# Side-chain replacements in a minibinder against TusD

The starting design was an 83-residue minibinder that rested its second and third helices against TusD, a sulfurtransferase complex subunit from Buchnera aphidicola.

Target sequence: MIYTIIIKGSSCGTENSLSALFFSRALICKNKHKIKSIFFVSDGVLNANKFISPEINEYNLKKKWSIFSLTNKVKLNVCFSAALRRGIIGIKETCNIKILEGNLDIFFKISSLEKLSRHIKISDRVIQF

Starting design: MKFFMVDASHDGKPIRFPSIGDSAAEVEQAARDNGFTDIRVTEDEAAFSPQFRENFRELYDADPPAAAEYRQLLFEHAIERLN

Folding the sequences together gives this model.
């Protein structure tokens, strides 16, 4: 089955994003299912902030998402409007607002809700966290 | 399928973490297989959000082997929290 995973919870609400990561890892572990898209929307876009620093002995969720994306070749999409509204700035946005560096983690990509809609249409299941 | 909280020790360090399974006995045995000791398993549906319970029941119904992998990831995560 083909899945689209939507993540609405921030890294500070670790249950949502952590649960989504483990669900995604479990889903693809036996090669029976495919993940078309991981999409961070609403407060979920805060997961993509490269300046988030976990406390000592706290799970580094952003790093785990990055490893997941690289290992399984699954794109980590971040909603453009939600990111902008929450101060998550990608490389393209740095030019438009004249700042030297954005805070979007390198493994996350700014994407549109139109792209999410297309991914939903081709998916058998859509799971929200 | 049921939702549990596990109180246990690993390498002499106490820890409490969520798990899932068909019975407390199954979860206890799975915890022993992962090197936990002094295991106490308590059914606690309220420790899990309604959205998580819905998502996990859907996974369990669609792909029981993937649901078993999710349980294994929870054990591995608990061990990582101790290191």

On binder helix 2, F52 lay against target S19, L59 met target F23, and E58 formed a salt bridge with target R125. Binder N55 touched target I127 and hydrogen-bonded to the backbone of Q128, while D63, in the following loop, bonded to target H33.

On binder helix 3, E69, Y70, L73, L74 and H77 covered a largely helical patch around target F22, and E80 paired with target K64. All structures and outcomes described here were computed, and binding was never measured.

## F to L at position 52

Replacing F with L at position 52 was predicted to stabilize the complex greatly. The old ring on helix 2 had contacted target S19, whereas leucine reached both S19 and F129, suggesting that a smaller, branched hydrophobe fitted this space better. The variant became the template, the best design so far and the basis for further replacements.

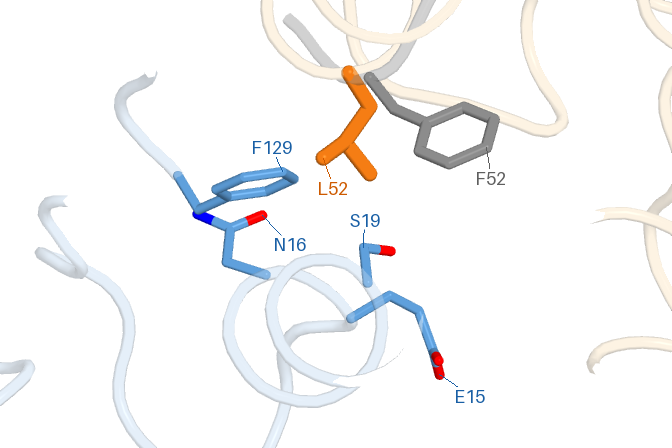
F to L at position 52, with the old side chain in gray, the new one in orange, and target E15, N16, S19 and F129 in blue. These views use one predicted model apiece and draw its polar contacts as dashes; only those that persist from model to model count as bonds in the text.

## L to F at position 74

L to F at position 74 was predicted to destabilize the complex, so the template kept leucine. Either side chain touched target F22. Binder Q51 and Y70 gained hydrogen bonds to the target backbone, at Q128 and S19 respectively, but binder L52 lost its contact with S19. The bulkier ring may have shifted the seating of the helices.

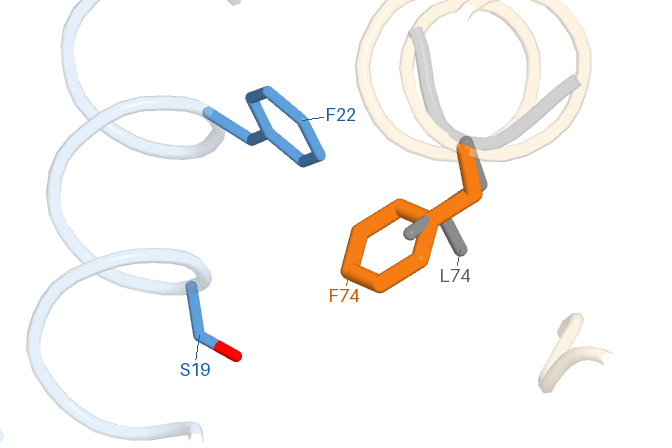
L to F at position 74, beside target S19 and F22.

## E to Y at position 69

Predicted stability hardly moved with E to Y at position 69. Tyrosine kept the glutamate's contacts with target A26 and C29 and added R25. The wider coverage brought no evident benefit, and the replacement was not carried forward.

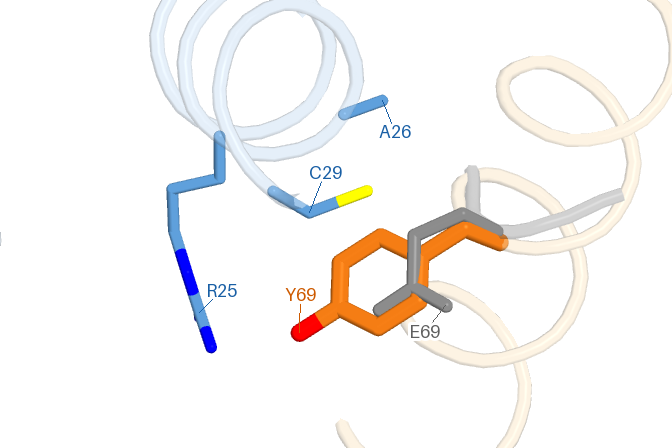
E to Y at position 69, with target R25, A26 and C29.

## A to D at position 62

A less stable complex was predicted for A to D at position 62. Alanine had only grazed target Y3; aspartate hydrogen-bonded to it, touched target M1 and formed a salt bridge with R125. Elsewhere, binder F56 gained contact with target F23, while binder N55 lost the contact it made with target F129 in the template. The cost of stripping water from a carboxylate may have outweighed the new bonds.

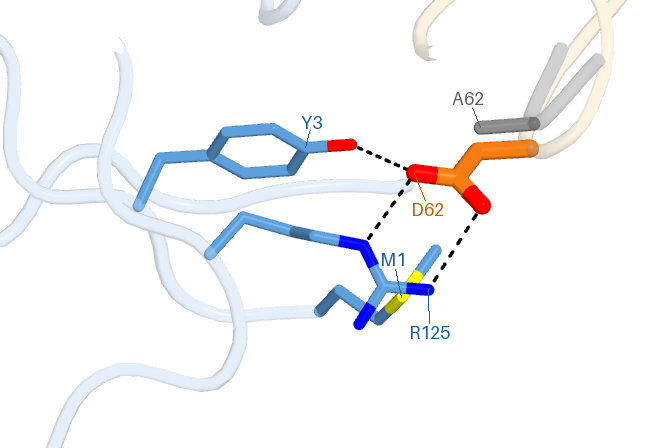
A to D at position 62, near target M1, Y3 and R125.

## L to D at position 59

The replacement of L with D at position 59 was predicted to destabilize the complex severely. Leucine had rested on target F23, but the variant could not be placed reliably, so its contacts were unknown. A short, charged side chain was probably a poor partner for that aromatic surface.

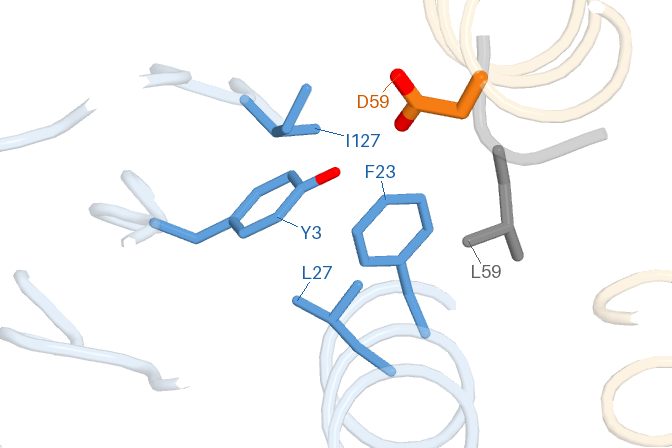
L to D at position 59, laid onto the template's pose, with target Y3, F23, L27 and I127.

## L to V at position 73

With L to V at position 73, the modelled complex lost stability. Valine still met target F22 and R25, and binder E76 gained a salt bridge to R25, but binder N55 parted from target F129. Valine's shorter reach and weaker preference for helices could both have contributed.

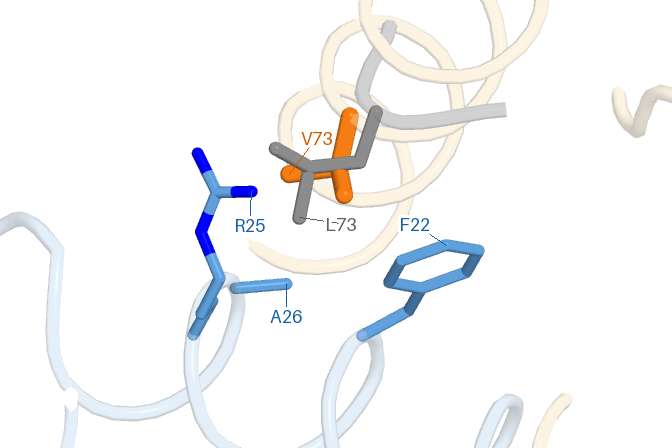
L to V at position 73, facing target F22, R25 and A26.

## A to F at position 66

A to F at position 66 had a destabilizing effect in the prediction. Where alanine had just brushed target A26, phenylalanine lay against F23, A26 and L27. Binder L59 added contacts with target Y3 and L27, and binder D63 formed a salt bridge with target K32, yet binder N55 lost target F129. The ring may have acted as a wedge, making local contacts while disturbing the wider fit.

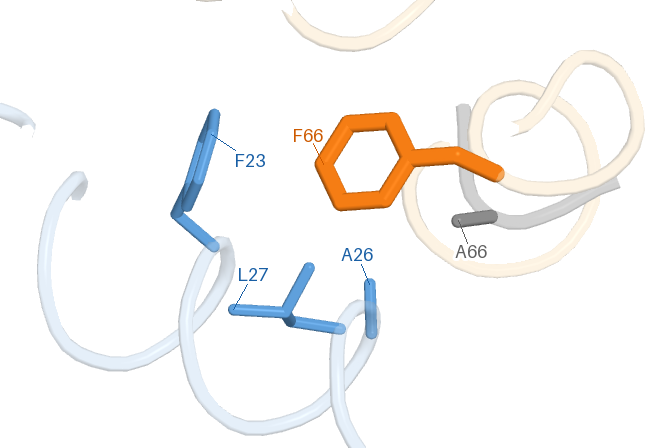
A to F at position 66, alongside target F23, A26 and L27.

## L to A at position 59

A large loss of predicted stability followed L to A at position 59. No dependable binding arrangement emerged once the leucine that met target F23 was trimmed. Since uncharged alanine fared badly, as aspartate had, the likely common cause was the loss of hydrophobic bulk.

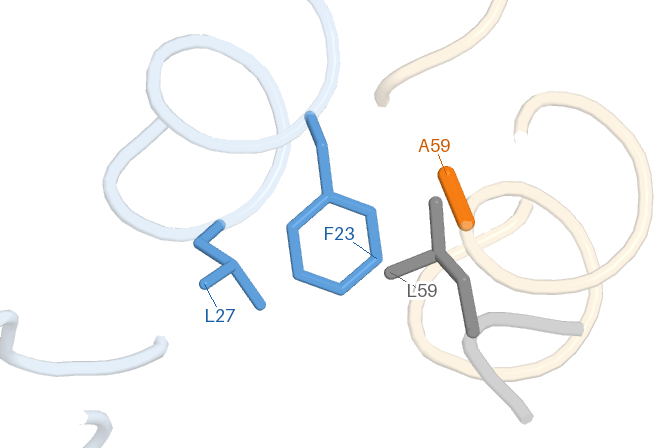
L to A at position 59, with target F23 and L27.

## L to F at position 73

Changing L to F at position 73 was predicted to destabilize the complex. The ring retained target F22 and R25 and also reached A26, so the contacts alone did not explain the result. Taken with valine, it suggested that shape mattered here beyond hydrophobicity.

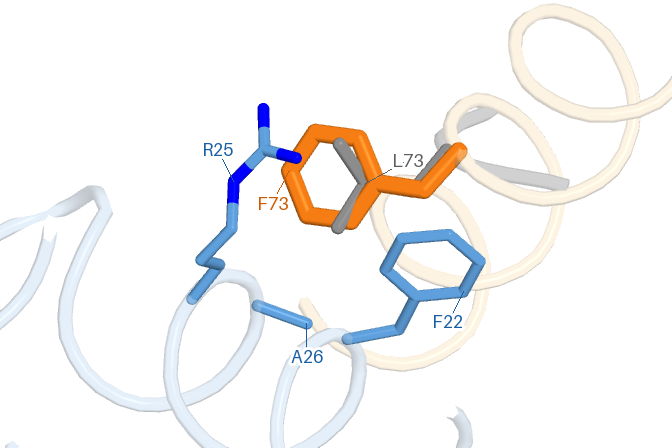
L to F at position 73, next to target F22, R25 and A26.

## N to S at position 83

N to S at position 83 left the predicted stability about where it was. Neither residue made a lasting contact with the target from the binder's C-terminus, which probably accounted for the indifference. The template kept asparagine.

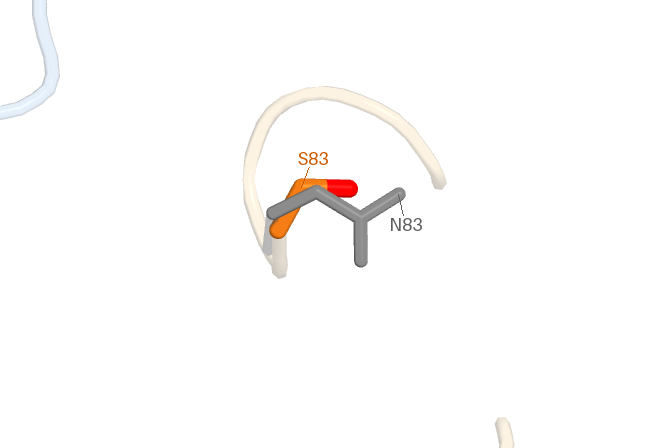
N to S at position 83, with no target residue close enough to be drawn.

## Y to M at position 70

The variant with Y to M at position 70 was predicted to be about as stable as the template, and was not adopted. Tyrosine had spanned target F22, F23 and A26, while methionine touched only F22. A flexible nonpolar chain on F22 may have been sufficient here.

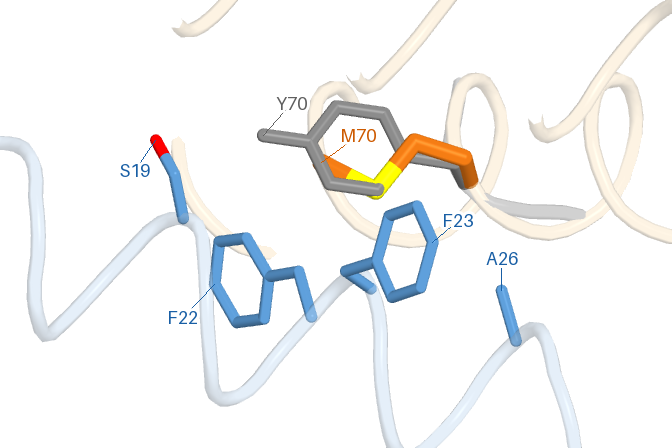
Y to M at position 70, among target S19, F22, F23 and A26.

## N to Y at position 55

N to Y at position 55 was predicted to destabilize the complex sharply. Asparagine had nestled against target I127 and F129 and hydrogen-bonded to the backbone of Q128; with tyrosine, the binder's placement became uncertain. A compact amide suits an exposed strand backbone, and the much longer phenol probably could not reproduce that geometry.

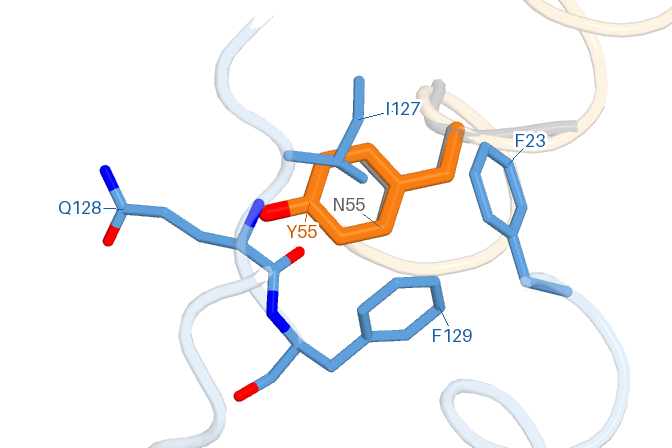
N to Y at position 55, overlaid on the template's pose, with target F23, I127, Q128 and F129.

## L to A at position 73

Shortening L to A at position 73 destabilized the computed complex. Alanine kept the contact with target F22 but no longer reached R25. With alanine, valine and phenylalanine all behind it, leucine appeared to offer the best match of length and shape among those tried.

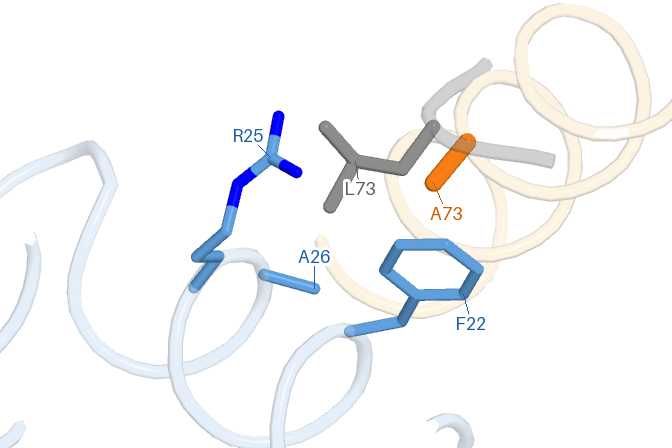
L to A at position 73, opposite target F22, R25 and A26.

## E to A at position 69

E to A at position 69 was predicted neither to stabilize nor to destabilize the complex appreciably. Alanine held on to target A26 and gave up C29. Together with the tyrosine variant, this implied that little depended on this side chain, and glutamate stayed in the template.

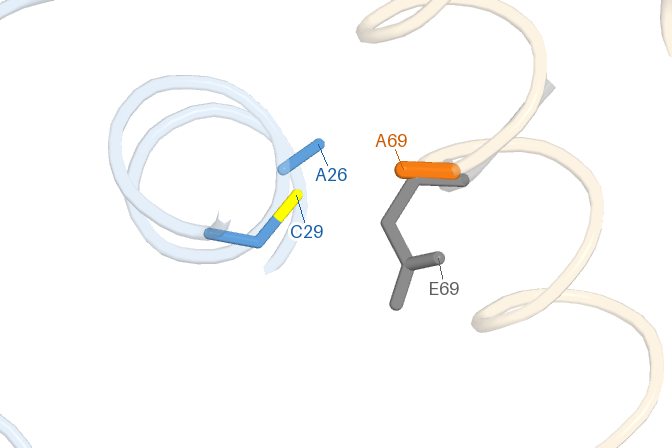
E to A at position 69, near target A26 and C29.

## F to L at position 56

Strong stabilization of the complex was predicted for F to L at position 56, and this variant became the template. Phenylalanine had made no consistent target contact, and leucine only skimmed target F23, too little to explain so large an effect. One possibility was that removing the ring let helix 2 settle more comfortably.

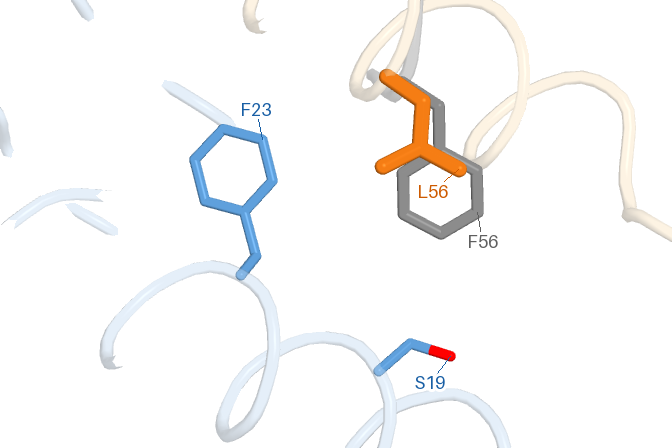
F to L at position 56, with target S19 and F23.

## E to W at position 80

Exchanging E for W at position 80 made no appreciable difference to predicted stability. The salt bridge to target K64 gave way to packing against the target's E58 and Y59. One interaction may have roughly compensated for the other, and the template was left unchanged.

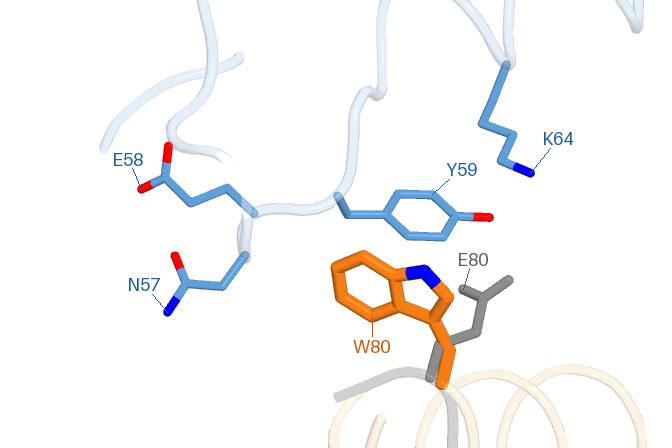
E to W at position 80, beside target N57, E58, Y59 and K64.

## The design with F to L at positions 52 and 56

The best design overall carried F to L at positions 52 and 56. It was predicted to form a far more stable complex than the starting design, and its interface was modelled with confidence. Binder L52 still touched target S19, although its contact with F129 was no longer evident.

Final design: MKFFMVDASHDGKPIRFPSIGDSAAEVEQAARDNGFTDIRVTEDEAAFSPQLRENLRELYDADPPAAAEYRQLLFEHAIERLN

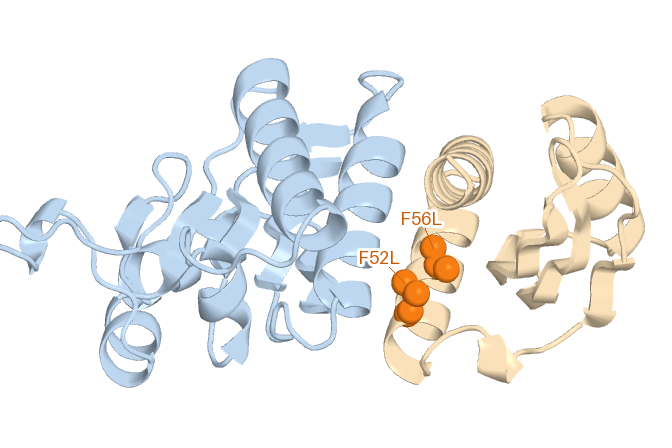
The whole final complex, with the target in pale blue, the binder in pale orange, and the replaced side chains L52 and L56 as orange spheres.

## What the predictions favored against TusD

The largest effects all arose on binder helix 2. The predictions favored a leucine-sized hydrophobe at position 59 against target F23, and a small amide at position 55 bonding to the backbone of target Q128. At positions 52 and 56, they strongly preferred leucine to phenylalanine.

On binder helix 3, they favored leucines at positions 73 and 74 over target F22, while position 70 accepted tyrosine or methionine. Positions 69, 80 and 83 tolerated the replacements tried. The polar links from binder E58 and D63 and the packing of H77 persisted, but their importance went untested.

The changes to avoid in the binder, by these predictions, were a small or acidic residue at position 59, aspartate at 62, a shorter side chain at 73, and the aromatic rings tried at 52, 55, 56, 66, 73 and 74. Added contacts were an unreliable guide: the modelled surface favored well-fitted, medium-sized aliphatic side chains around target S19, F22 and F23, with the hydrogen bond to the target's terminal strand preserved.